The target is a DUF2313 domain-containing protein from Lachnospiraceae, possibly a single domain of it.

Target sequence: MSAFLGPIHYWLYNKIMLQEKIVEELLSLNEEEEFVQGLDDSTVMLCGIIENQPLENMIDTGNIHGWLQEKIHIVENRLSYVVTAITKENADRMEQILERVYQVGVEVYNSLEQKDDITSAEQIFKLLNDMLLDGMPCDHINEIVSSTSDEVEFRRTRCIHEVYWLEQGGLVMNYYEIRTKFVQGLLANTAFEYVADDEGNYHIRRK

Starting minibinder: NYPALAALTDEERAAVADYAQLFLISGNPTEQDYVELRRNLLEGGPPSFDEALVDEIIADLRAAVEEARQ

Computed backbone of the complex, before any changes:
């Protein structure tokens, strides 16, 4: 029996899988640079795994919300653990993490099928809202402050990621650095840029 | 009293509960949350969910949210 899955379930799952793609790239970086021995195994043991299979083949049809919530917790913990482990003994390793994340952003943009349809800051904002994992839809994490075709300004209403970083003894600032670099890579070959100001507001604007 | 919700099968009610948790559990849903909830119930819900039934289900959910806020 298949679950009663709708657009919102696939929307959330796609975000979970994009964040897991970033985690997997950082595990590859770790192996290439030999930063932390056994990190792949310890990440599985301490945080769990995210399997890359069609949602309908894995989801718990008896508890769809709980299953998705658990996968969100797993992928959030996987990211915080991996980044914190890599940077624990040498904070300068963050530079290589950010470079790899930027390139993931470039690759994700290059794989989009309808790039020509992205001609406004508002379409960029929707793209980010469809890609970046900010809890559940009802959490309303990103609030639009102003919106035109040339510029969207939005604000984070609260931080829901900090708990995962505190649990790992890491810094939530690293989460937002990674997020910014990913988005900058995503927009690198577009007419738009992504900028954070010092008041926790974000701008998507034409270059 | 929530007559549309009460009339659902257990499977149908569980489906409604799963979608409602995604859109409504924060306690302060917007009208857009209800628009998206409606779309998802129609597109992803049980085959028995037509527009009339879904509109009744959403009316019950609105009432339940309002009652819980008191």

All structures and changes in binding described here are computed by a model, not measured.

The first mutant carries R39→W in the binder's third helix, and computed binding falls sharply relative to the starting design. R39 lies against target P7, probably using the hydrocarbon stretch of its side chain. With tryptophan there, the model cannot place the binder reliably. A rigid indole may fit this spot less easily than a flexible arginine does. The starting design remains the current lead.

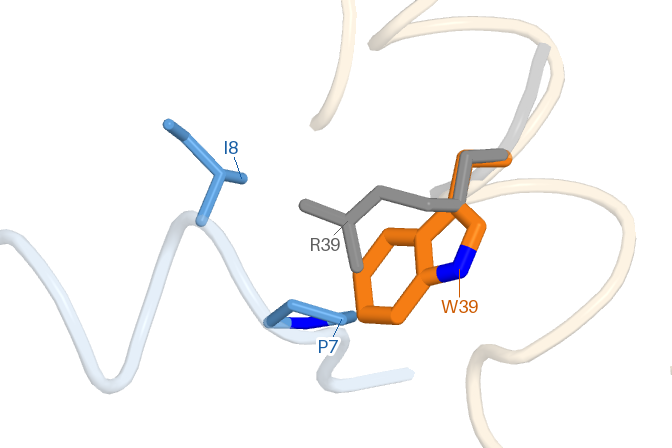
R39→W on the earlier design's pose near target P7 and I8, with the old side chain gray, the new one orange and target residues blue. These views use one predicted model apiece and draw its polar contacts as dashes; the text follows the consensus of the predictions, so the two can differ.

G44→A, further along the same helix, is predicted to destabilize the complex severely. The glycine only grazes target F4, L5 and G6, and the alanine mutant has no dependable binding mode. Such faint contacts do not explain why an added methyl group costs so much.

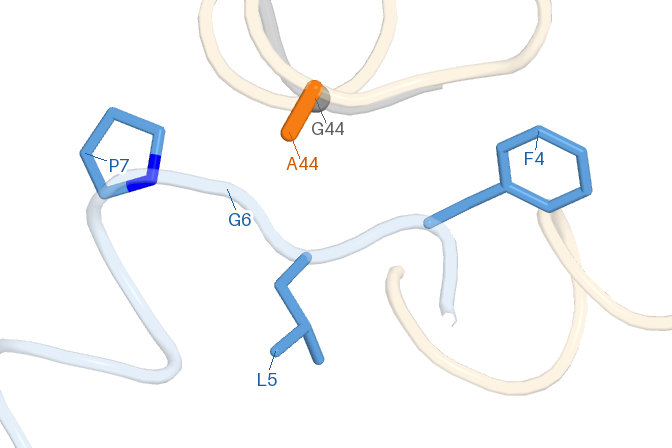
G44→A overlaid on the earlier pose, beside target F4, L5, G6 and P7.

With P46→L, in the loop after the third helix, the design comes out far behind in the prediction. Binder P46 rests against target F4, while the mutant's position on the target is uncertain. Proline both restrains a loop and pairs well with aromatic rings, and leucine's hydrophobicity may be no substitute for that.

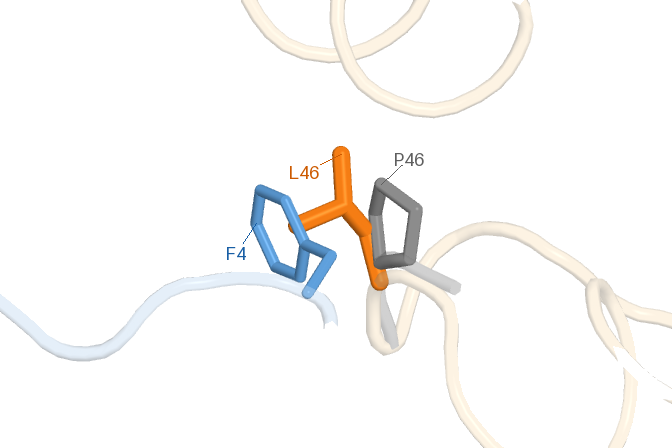
P46→L set on the earlier pose next to target F4.

The modelled interface also deteriorates with P46→V, though less steeply. Again no trustworthy arrangement emerges to replace the proline's contact with target F4. Since a smaller aliphatic side chain also falls short, the likely requirement is proline's ring shape or its hold on the backbone.

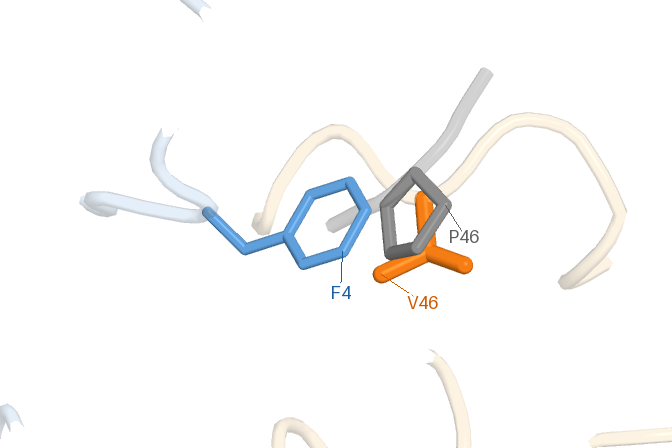
P46→V shown with target F4.

Computed binding goes down with Y19→L, in the binder's second helix. The tyrosine hydrogen-bonds to the target backbone at F4 and G6 and sits against G6, I8 and H9. The leucine mutant does not dock convincingly. Leucine has neither a ring nor a hydroxyl, so it presumably gives up both the flat packing surface and the polar anchor.

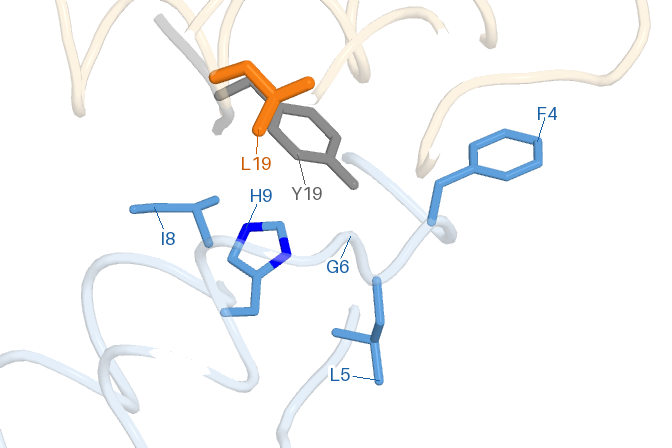
Y19→L among target F4, L5, G6, I8 and H9.

A turn further along that helix, L22→S puts the design far behind the current lead in the prediction. L22 nestles among target I8, H65 and M136, and its backbone hydrogen-bonds to that of target C138. Serine leaves the binding geometry unresolved. It could in principle keep the backbone bond, which suggests that the loss comes from taking nonpolar bulk out of a largely hydrophobic site.

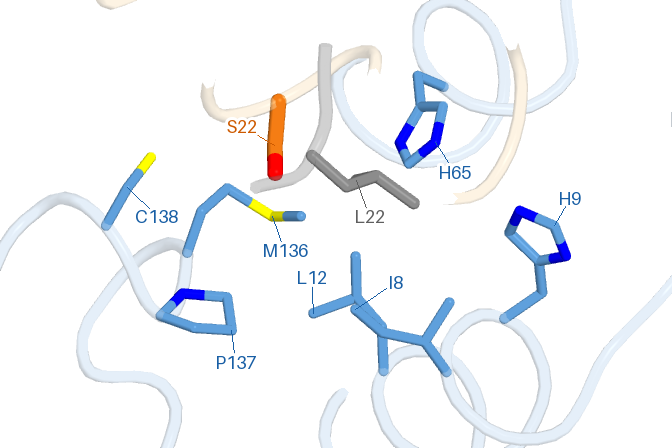
L22→S with surrounding target residues, including I8, H65, M136 and C138.

Y19→T is predicted to destabilize the complex. The model finds no firm placement for this mutant, so nothing can be seen to replace the tyrosine's bonds to the backbone of target F4 and G6. Threonine does carry a hydroxyl, but probably holds it too close to the helix to span the same distance.

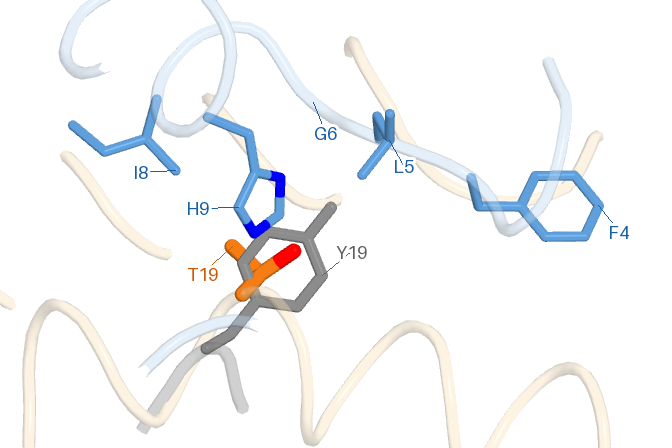
Y19→T facing target F4, L5, G6, I8 and H9.

The next mutant, F23→R in the second helix, makes the modelled interface deteriorate badly. F23 leans on target I8 and P137, whereas the arginine version has no well-defined place on the target. Both partners are nonpolar, and a charged group covering them would likely shed water with little in return.

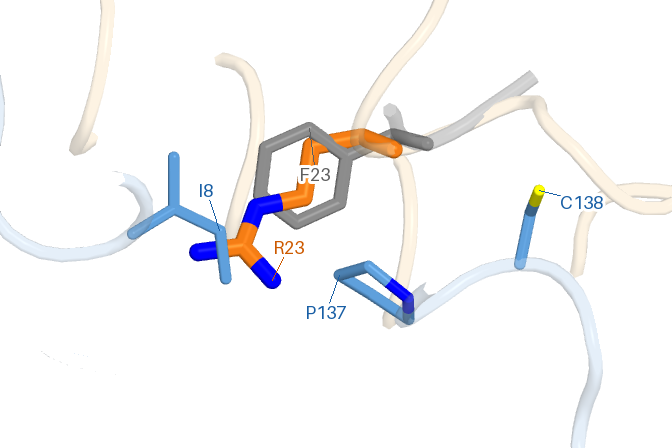
F23→R superimposed on the earlier pose, with target I8, P137 and C138.

With I25→G, in the loop after the second helix, computed binding goes up. The isoleucine touches target C138, which the glycine hardly reaches, but binder Q21 gains a hydrogen bond to target H65. Removing a branched side chain may let the end of the helix settle more favorably, outweighing the lost contact. This mutant becomes the current lead.

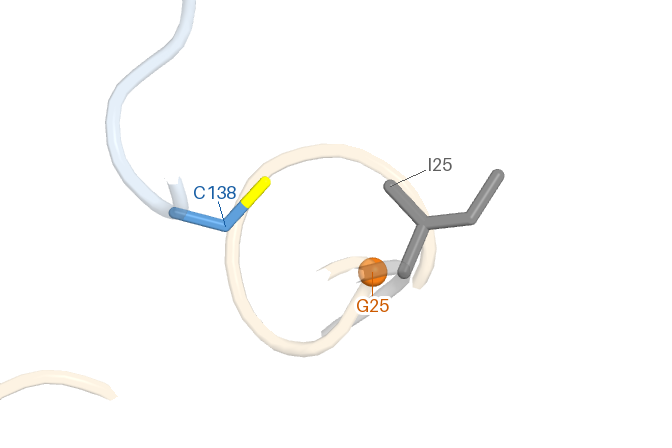
I25→G beside target C138.

S26→N, next door in the loop, leaves computed binding about level. Serine already contacts target C138, and asparagine keeps that contact while adding a hydrogen bond to the C138 backbone. The bond may only repay the cost of pulling an amide away from water. The edit is not carried forward.

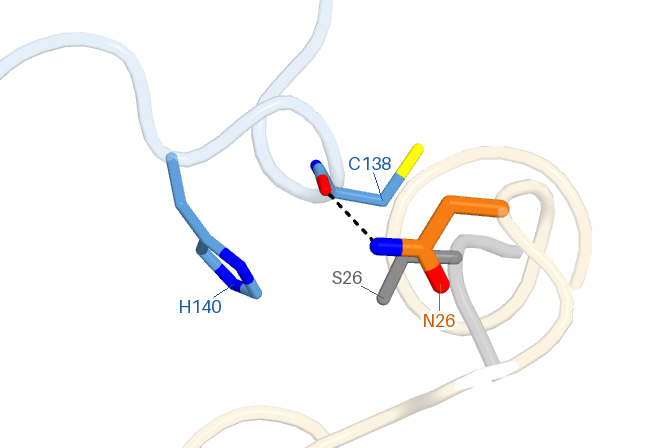
S26→N near target C138 and H140.

The modelled interface improves with G44→W. Where glycine only skims the target's N-terminal segment, tryptophan lies against G6 and P7. There is a trade: binder Y19 no longer packs against target G6, and binder N40 loses both its packing and its hydrogen bond with target I8. Given the alanine result, a plausible reading is that replacing this glycine has a cost which a broad ring reaching P7 can repay, although alanine was tried without I25→G. The current lead now carries I25→G and G44→W.

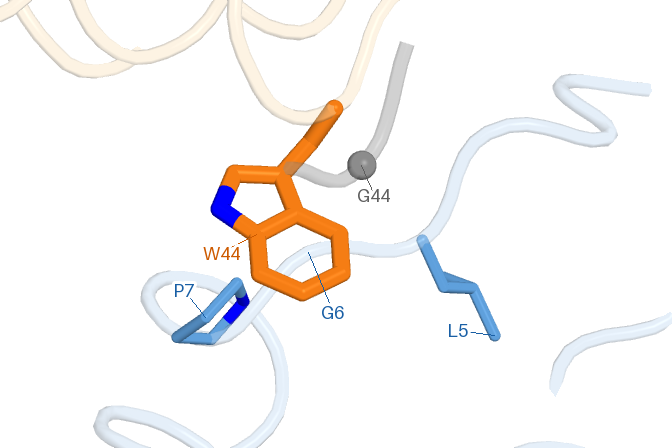
G44→W alongside target L5, G6 and P7.

Tried on this new background, S26→N again makes no appreciable difference to the prediction. As before, asparagine retains the serine's contact with target C138 and bonds to its backbone. An extra hydrogen bond in a model is evidently not enough to make a better design, and serine stays.

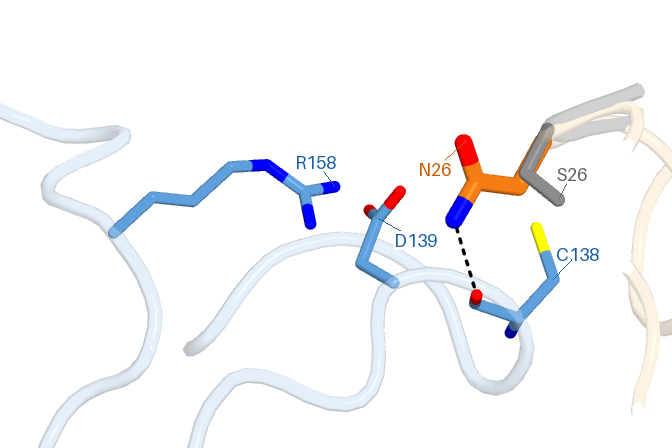
S26→N with target C138, D139 and R158.

P46→Y sends computed binding far below that of the current lead. The proline's contact with target F4 gives way to a complex the model cannot settle. An aromatic partner for F4 looks reasonable on paper, but tyrosine joins leucine and valine in pointing to a need for proline's particular geometry.

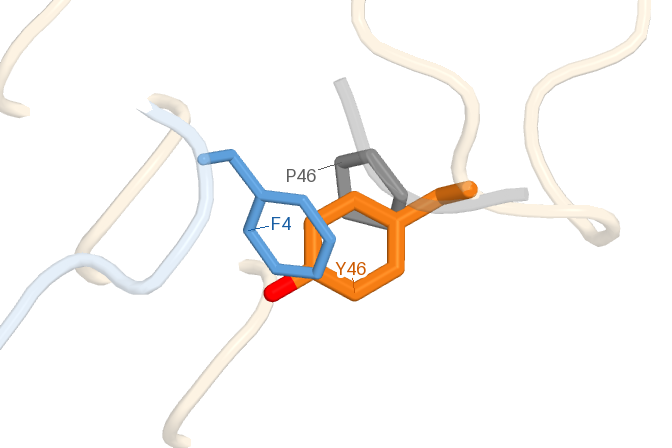
P46→Y placed on the earlier pose by target F4.

In the same loop, G45→K is predicted to destabilize the complex greatly. G45 just brushes target F4, and the lysine finds no lasting partner. Binder W44 leaves target G6 and P7 to lie against F4 and hydrogen-bond to the backbone of A3, while binder Y19 loses its bond to the target F4 backbone. The damage therefore seems indirect: glycine may permit a turn that keeps both aromatic residues in position.

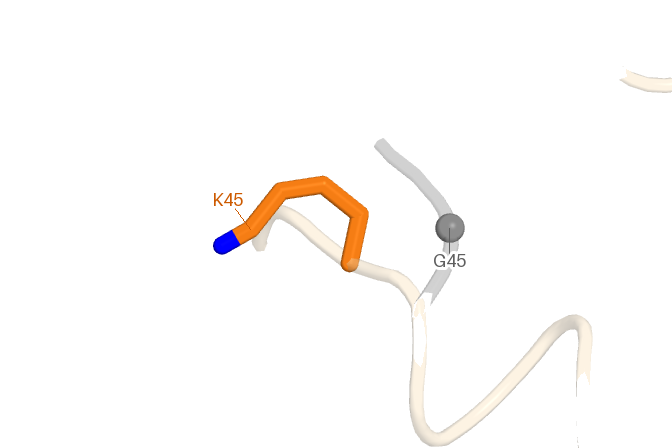
G45→K with the old binder laid onto the new pose, and no target residue near enough to draw.

The Y19→K mutant comes out far behind in the prediction. In the current lead, tyrosine still bonds to the backbone of target F4 and G6 and contacts I8 and H9, while lysine yields no credible docking. Lysine has length and can donate hydrogen bonds, but is flexible and charged. Taken with leucine and threonine, it suggests that this site needs a rigid ring and a polar tip together.

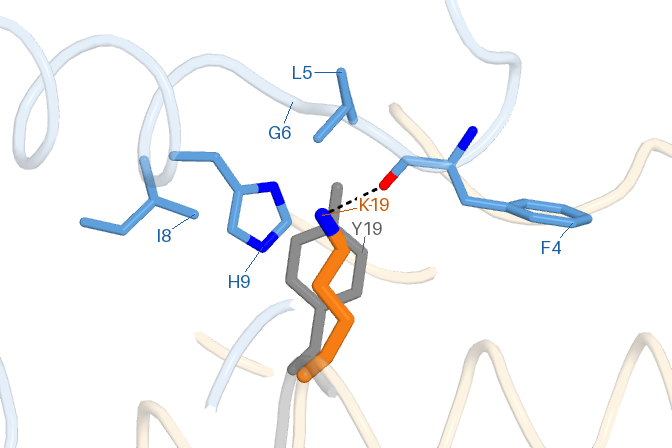
Y19→K in front of target F4, L5, G6, I8 and H9.

L22→F is predicted to stabilize the complex. In the current lead, leucine contacts target I8 and H65. Phenylalanine keeps these and the backbone bond to target C138, and also reaches H9, L12, M136 and P137. Elsewhere, binder D18 comes against target H65, binder S26 bonds to the target C138 backbone, and binder T30 meets target H140. In exchange, binder Q21 loses its hydrogen bond to H65 and binder D33 its packing against H140. The ring appears to fill a hollow that leucine only partly occupies and serine would leave empty. The edit joins the current lead.

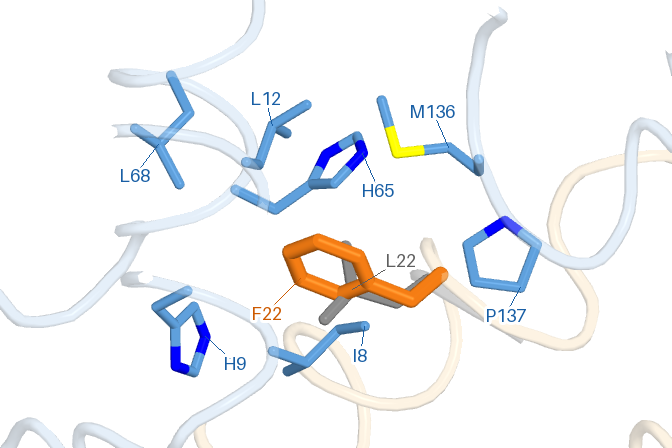
L22→F amid target I8, H9, L12, H65, L68, M136 and P137.

With T30→G, in the loop before the third helix, the modelled interface deteriorates. Threonine rests against target H140, and glycine keeps no consistent contact with the target. The lost packing, a looser loop or both could be responsible, and T30 is retained.

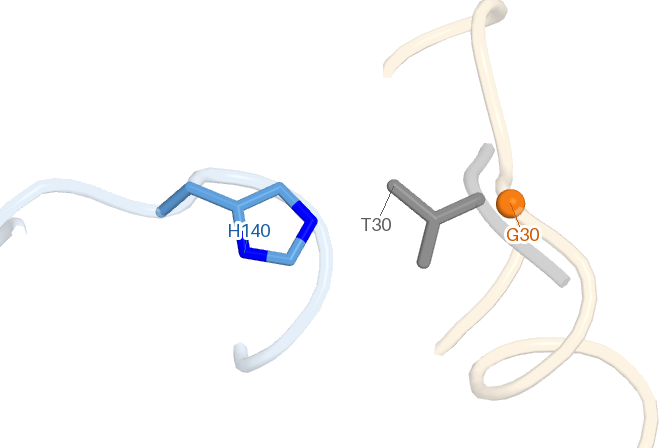
T30→G next to target H140.

The best design overall combines L22→F, I25→G and G44→W. It comes out far ahead of the starting design in the prediction, and its interface is modelled with confidence.

Final sequence: NYPALAALTDEERAAVADYAQFFLGSGNPTEQDYVELRRNLLEWGPPSFDEALVDEIIADLRAAVEEARQ

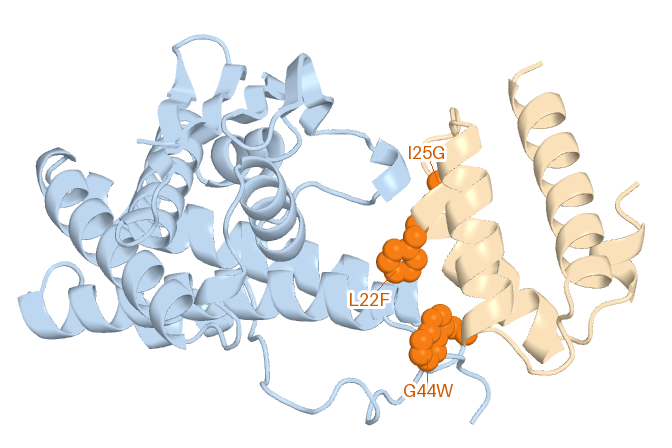
The whole final complex, with the target pale blue, the binder pale orange and the side chains that differ from the start as orange spheres.

Against this target, the predictions favor a helix that presents aromatic side chains to the surface around target I8, H9, M136 and P137. Binder position 19 does best as tyrosine, whose hydroxyl can reach the target backbone at F4 and G6. Positions 22 and 23 do best as phenylalanine, with the backbone of 22 bonded to target C138. Polar binder residues flank this core: D18 hydrogen-bonds to target H9 and the backbone of I64 and H65, and D33 to target H140, though neither was tested by an edit.

Around that helix, the predictions favor glycine at binder position 25, threonine at 30 against target H140, and tryptophan at 44 over target G6 and P7, followed by glycine at 45 and a proline at 46 that meets target F4. Serine is sufficient at 26. They argue against small polar or charged replacements in the aromatic core, against leucine at 19, tryptophan at 39 or alanine at 44, and against disturbing the binder's G45–P46 pair.